How can a small helical protein grip a surface made mostly of hydrocarbon? Such side chains offer no hydrogen bonds to steer a partner into place. Our target, subunit F of the ATP synthase from Peptoniphilus, poses this problem with a site rich in isoleucine and leucine. All structures and outcomes here are model predictions, and experiments might show otherwise.

The target sequence: MKSILLSDSKDIITGLRLAGVKGVYCKDKEDLKKNLYAATHDNNIGIIILTRGVEDKIQDELIKVKEQKMPLVVTIPDLKKGLEKDFILKYIKDSIGIKIS

The starting minibinder, 79 residues long: HEKKKKKKELKKKLKEYKRESKELQKKLKKLIKRYEKAPKKGDKKKAEIYGLAIIVVADIAKKYKKLVFEVLFEVKKFN

Here is the predicted structure of the unmutated complex.
């Protein structure tokens, strides 16, 4: 199952590509709508990753997508302050409460 | 007849979701190790990238856990 990032931030796309996340640059709302539609209709894509700025622009379209069980929608938090260690540790702690077995 | 087919399909999804969740946990552990090893300046940017990847993978893992519970609940309806 594949993931795809839809973002208006070239820095985030480049950064996440280093972690193995494929991204698509969406310059405006029209690009976002087109790429969201394509991603939700691609059976190979199970995870759609958004930056917060993107999510705000297409909230109405996202409501319909989130009502479905697939694909999963993940929103990247605001990175205005950068990623402090305490912030990352909080995210890890919240995640560790997820038992996978 | 049709219920038996649906139950079999749900069990296939359950197995797939559990496998994907385990792979995400492996990825998360590797990212955490890389994040802990990143040094300051040029490595500060790498630490930010690994931190971002941890957030993404952790959120995906959380959503897969929810899917597993939902599929387990649906499978139990056929008993």
């Amino acid at each position: 199952m594949k993931s795809i990032l839809l973002s208006d931030s070239k820095d985030i796309i480049t950064g996440l590509r280093l972690a193995g996340v494929k991204g698509v640059y969406c310059k405006d709302k029209e690009d976002l709508k087109k790429n969201l539609y394509a991603a939700t209709h691609d059976n190979n894509i199970g995870i759609i990753i958004l930056t917060r700025g993107v999510e705000d622009k297409i909230q109405d379209e996202l409501i319909k997508v989130k009502e479905q069980k697939m694909p999963l929608v993940v929103t990247i938090p605001d990175l205005k302050k950068g990623l402090e260690k305490d912030f990352i540790l909080k995210y890890i702690k919240d995640s560790i409460g997820i038992k996978i077995s | 007849h049709e219920k038996k087919k649906k139950k079999k399909e749900l069990k296939k999804k359950l197995k797939e979701y559990k496998r994907e969740s385990k792979e995400l946990q492996k990825k998360l552990k590797k990212l955490i190790k890389r994040y802990e090893k990143a040094p300051k300046k040029g490595d500060k940017k790498k630490a930010e990238i690994y931190g971002l990847a941890i957030i993404v993978v952790a959120d995906i893992a959380k959503k897969y856990k929810k899917l597993v519970f939902e599929v387990l609940f649906e499978v139990k309806k056929f008993n």

Substitutions always refer to the binder. Each step modifies the running best and is compared with it.

Step 1 is Y35G/K65Y, which removes a ring from helix 1 and adds one to helix 2. The starting design has no reliable placement on the target, so its contacts are unknown. Under this variant, interaction is predicted to be disfavoured. It cannot be placed either, leaving no contacts to explain the result.

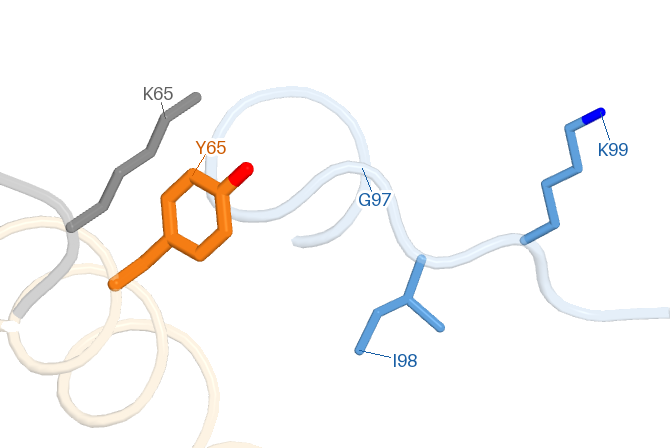
K65Y near target G97, I98 and K99, with the old side chain gray, the new one orange and target residues blue. In every panel, a dashed line is a polar contact in that particular model; the text counts only contacts that most of the models share.

Step 2, L52M, trades a branched side chain on helix 2 for a flexible one. This is a probable wash, and the starting design stays. M52 rests against target I12 and L79, suggesting that this position can reach a nonpolar patch.

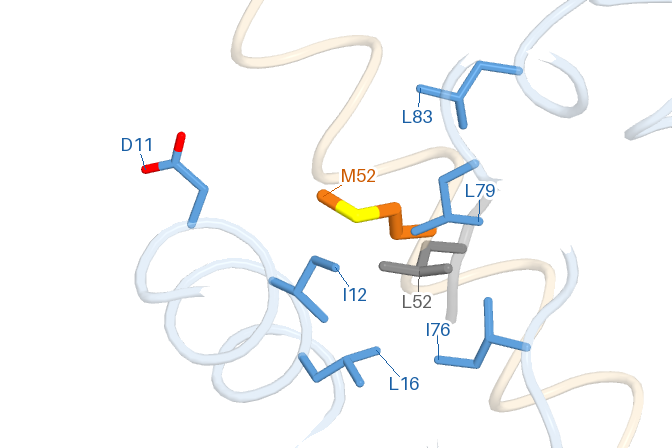
L52M among target I12, L16, L79 and L83.

Step 3, I60W/K65H, puts two aromatic side chains on helix 2. The model suggests that affinity ends up lower than before. No dependable binding mode emerges, so the cause stays open.

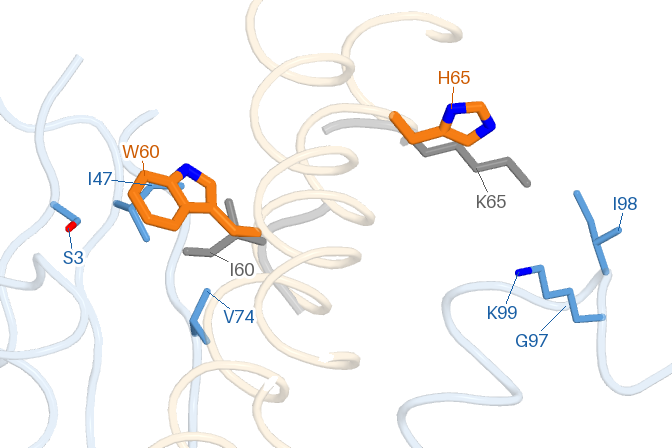
I60W/K65H with target I47, V74 and I98.

Step 4, V56S/A58V/L67A/E70L, redistributes nonpolar bulk along helix 2. The binder is expected to bind worse. Again it has no settled position, and the four effects cannot be separated.

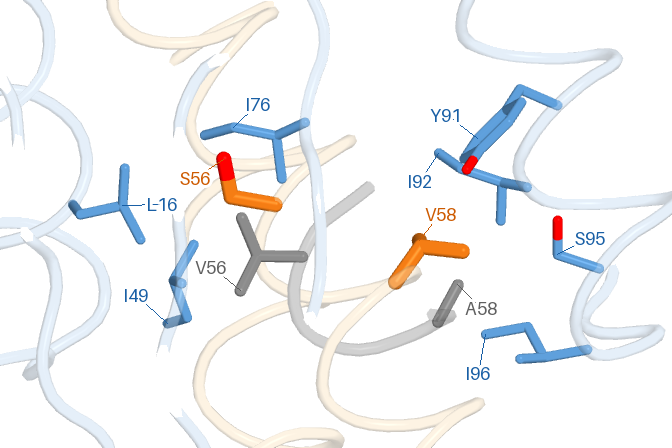
V56S/A58V with target L16, I49, I76 and Y91.

Step 5, D59E, lengthens an acidic side chain on helix 2 by one methylene. Interaction is predicted to be favoured, and this becomes the running best. E59 lies against target V74 and Y91 and hydrogen-bonds to the latter. Since the charge is unchanged, the likely gain is reach: glutamate can carry its carboxylate to the tyrosine.

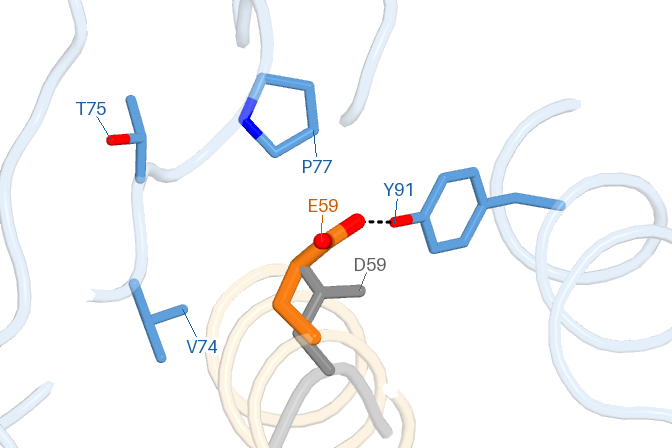
D59E beside target V74 and Y91.

Step 6 is Y35V/L52W/I54L/E59M. Beforehand, Y35 touches target I88; L52 touches target I12, L16 and L79; I54 touches target I88 and I92; and E59 bonds to target Y91. The verdict is a probable large impairment, and the binder loses its defined placement. Methionine cannot replace the carboxylate's hydrogen bond, and tryptophan may overfill the leucine's space.

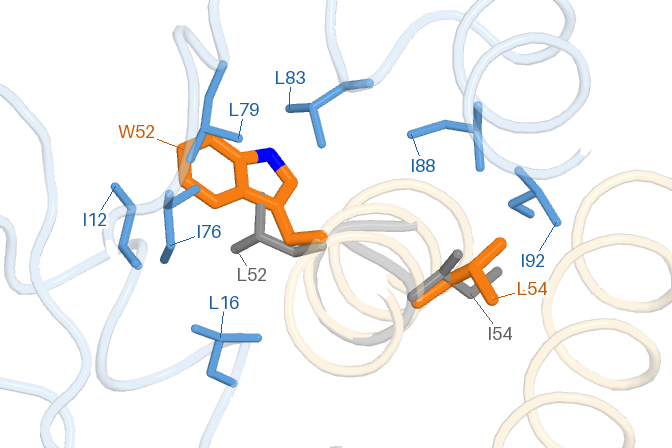
L52W/I54L laid onto the earlier design's pose, near target I12, L16, L79, I88 and I92.

Step 7 is I32E/G51I/A53T/K63R. I32 sits on target I92, and K63 on target L72 and V74, while G51 grazes target I88 and A53 grazes target L16 and A19. Modelled affinity falls far below its previous level, with no trustworthy complex. A charge against hydrocarbon, or added bulk at two small positions, could be responsible.

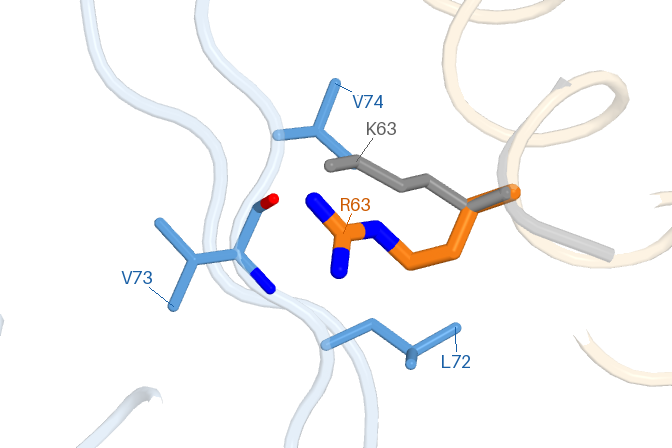
K63R laid onto the earlier design's pose, beside target L72, V73 and V74.

Step 8, I49G/I60T, shrinks two helix 2 residues, the first touching target G15 and the second target I47 and V74. The binder is predicted to bind better, and both substitutions are carried forward. G49 skims target G15, L16 and A19, and T60 keeps the old partners. Binder I54 loses target I88, but Y35 gains target I92, and A61 and K62 gain target I98. Perhaps less bulk lets the helix settle more comfortably, though neither change is tested alone.

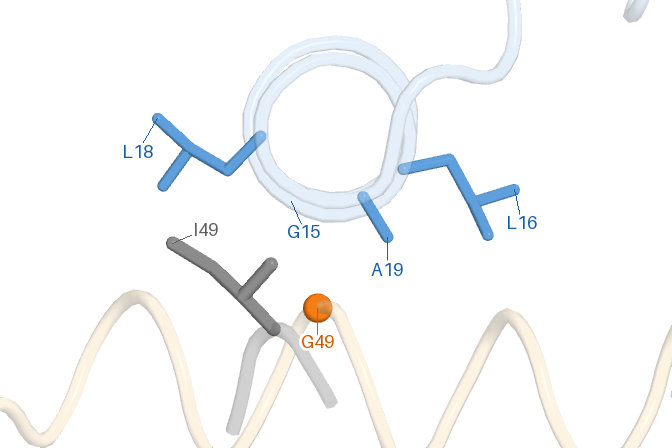
I49G facing target G15, L16, L18 and A19.

Step 9, A61G/Y64L, trims helix 2 residues that rest on target I98 and L72, respectively. Computed interaction is essentially unaffected, so the running best stands. G61 has no lasting contact, L64 only brushes target L72, and binder K65 loses a hydrogen bond to the backbone of target G97. These contacts apparently contribute little here.

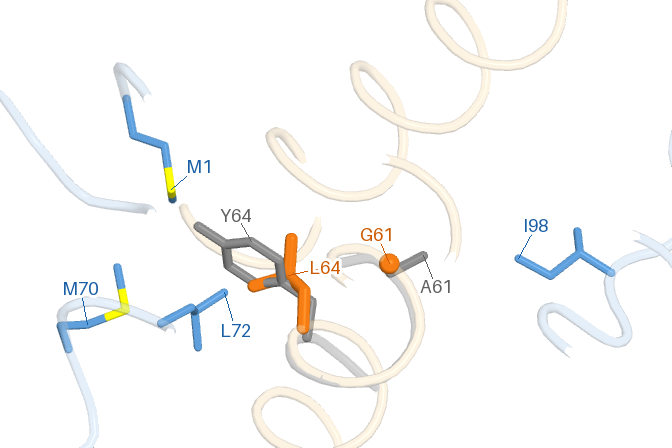
A61G/Y64L with target M70, L72 and I98.

Step 10 is Q25V/L52I. Q25, on helix 1, hydrogen-bonds to the backbone of target I98, and L52 now touches target L16 and L79. The pair is a probable impairment. V25 merely grazes target K99, while I52 adds target I12 and L83. The lost hydrogen bond, with packing lost elsewhere on target I92, I98 and I100, may outweigh those additions.

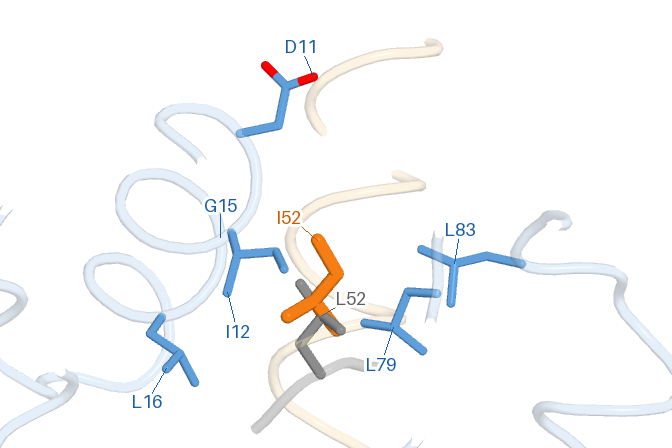
L52I among target I12, L16, L79 and L83.

Step 11, E20Q, neutralizes a helix 1 residue that just reaches target M1. The model leaves affinity about where it was, and the change is not kept. Q20 makes the same glancing contact, so charge probably matters little at this edge.

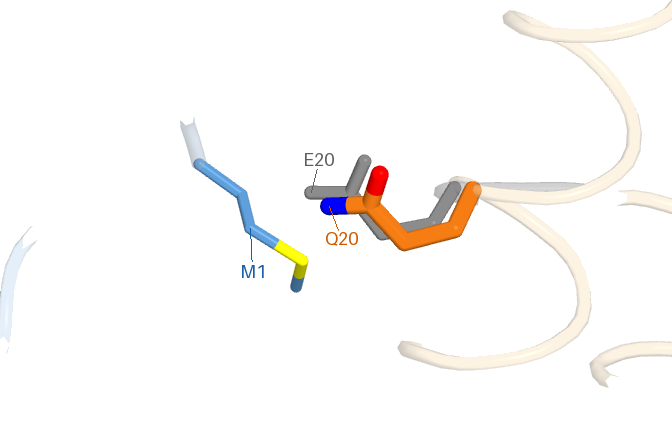
E20Q near target M1.

Step 12 is E20L/Y35R/G51A/L52M. E20 and G51 lightly touch target M1 and I88, respectively; Y35 covers target I88 and I92; and L52 meets target L16 and L79. Predicted binding ends up worse. R35 touches target K85 and bonds to the backbone of target L83, A51 presses on target L83 and I88, M52 adds target I12, and L20 has no steady partner. Since L52M alone was neutral earlier, suspicion falls on the lost ring or the added methyl at 51. New contacts need not mean a better fit.

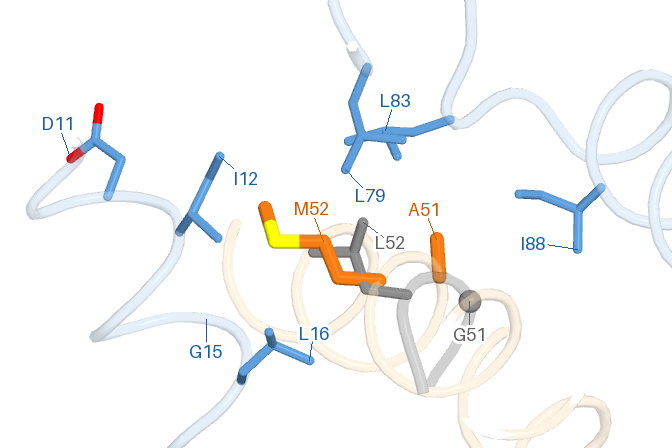
G51A/L52M with target I12, L16, L79, L83 and I88.

Step 13 is Y17W/Y35F/G49D/I55S. Y17 brushes target M70, Y35 covers target I88 and I92, G49 skims the target helix around G15, and I55 nestles among target I76, F87, I88 and Y91. Interaction is predicted to be strongly disfavoured, and no reliable placement survives. Plausibly, serine leaves a hydrophobic cluster unfilled, while aspartate brings charge where there is little room or water.

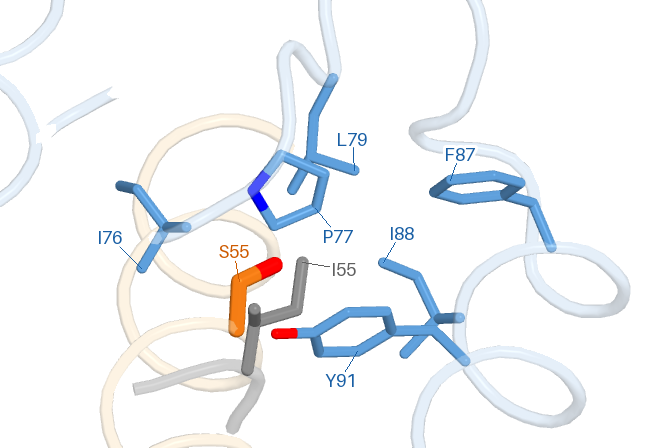
I55S amid target I76, F87, I88 and Y91.

Step 14 is Y35F/E48Y/A58T/A61I. Y35 still covers target I88 and I92, E48 has no steady partner, and A58 and A61 touch target Y91 and I98, respectively. This is a probable improvement, and all four enter the running best. F35 lies along target E84, K85 and I88; Y48 reaches target G15 and L83; T58 spans target Y91, I92 and I96; and I61 meets target I96. Binder L28, I32 and E36 also gain contacts, although a few others lapse. Broader nonpolar coverage is a reasonable explanation, but the credit belongs to the group.

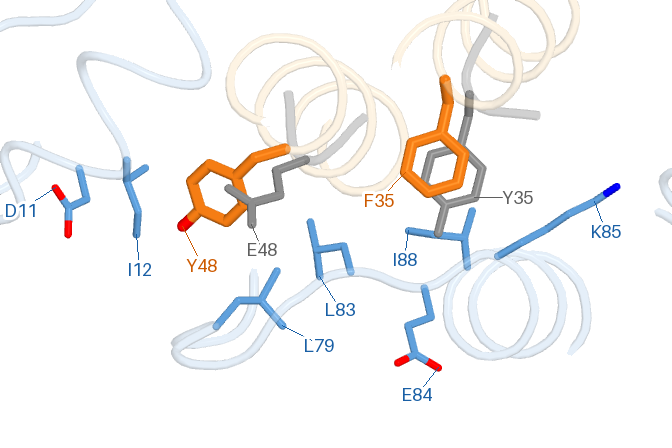
Y35F/E48Y with target L79, L83, E84, K85 and I88.

Step 15, K29Y, replaces a helix 1 lysine that has no persistent target contact. The model suggests higher affinity than before, and the substitution is kept. Y29 lies against target I100, and its ring probably buries nonpolar surface that the lysine left uncovered.

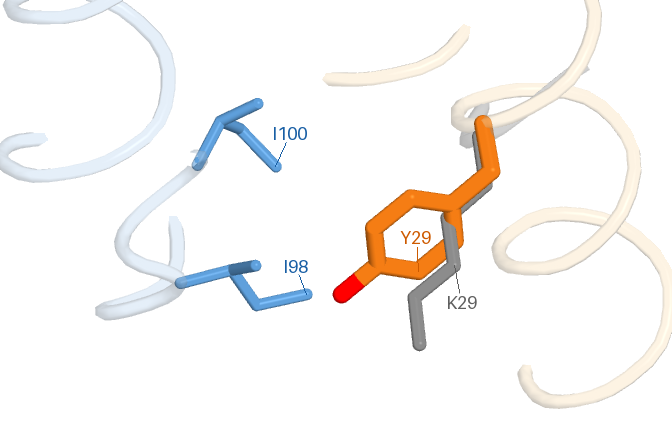
K29Y near target I98 and I100.

Step 16 is I32V/G49L/G51V/L52V. I32 touches target I92 and I100, G49 skims the target helix around G15, G51 grazes target L83 and I88, and L52 spans target I12, G15, L16, L79 and L83. The binder is expected to bind far worse. V32 retains only target I100 and V52 only target L16, while L49 and V51 press on surfaces the glycines skimmed. Binder Y48 also loses a hydrogen bond to the backbone of target L79. The added bulk may prop the helix away just as the shortened side chains lose reach.

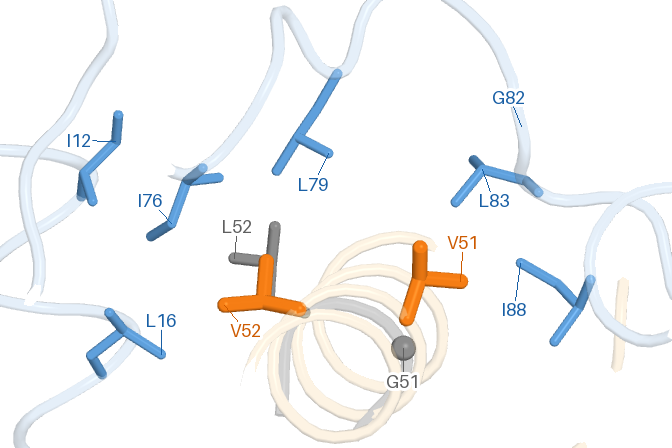
G51V/L52V with target I12, L16, L79, L83 and I88.

The overall best is the design from step 15, carrying K29Y/Y35F/E48Y/I49G/A58T/D59E/I60T/A61I. It is predicted to bind far better than the start, with a confidently modelled interface.

Its sequence: HEKKKKKKELKKKLKEYKRESKELQKKLYKLIKRFEKAPKKGDKKKAYGYGLAIIVVTETIKKYKKLVFEVLFEVKKFN

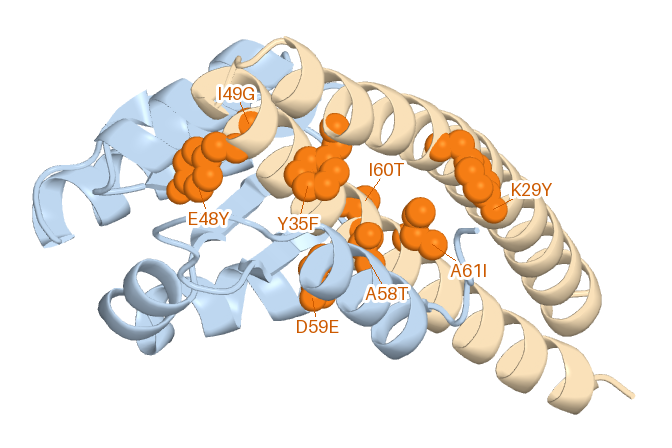
The final complex, with the target pale blue, the binder pale orange and side chains that differ from the start as orange spheres.

What does this target want? The predictions favour an aliphatic core on binder helix 2: L52 against target I12, L16, L79 and L83, with I54, I55 and V56 covering the surface around target I76, I88 and I92. Beside it they favour glutamate at 59, long enough to hydrogen-bond to target Y91. Binder T58 and I61 extend the packing to target I96, while Y48, K63 and K65 bond to the target's backbone. On helix 1, the preferred design has tyrosine at 29 and isoleucine at 32 over target I100, phenylalanine at 35 on target I88, and a salt bridge from E36 to target K85.

The predictions also favour glycine at binder positions 49 and 51. They argue against bulk there, polar replacements at 32 or 55, and tryptophan or β-branched residues at 52. These cautions come from combined substitutions and remain inferences; only D59E and K29Y show a predicted benefit on their own.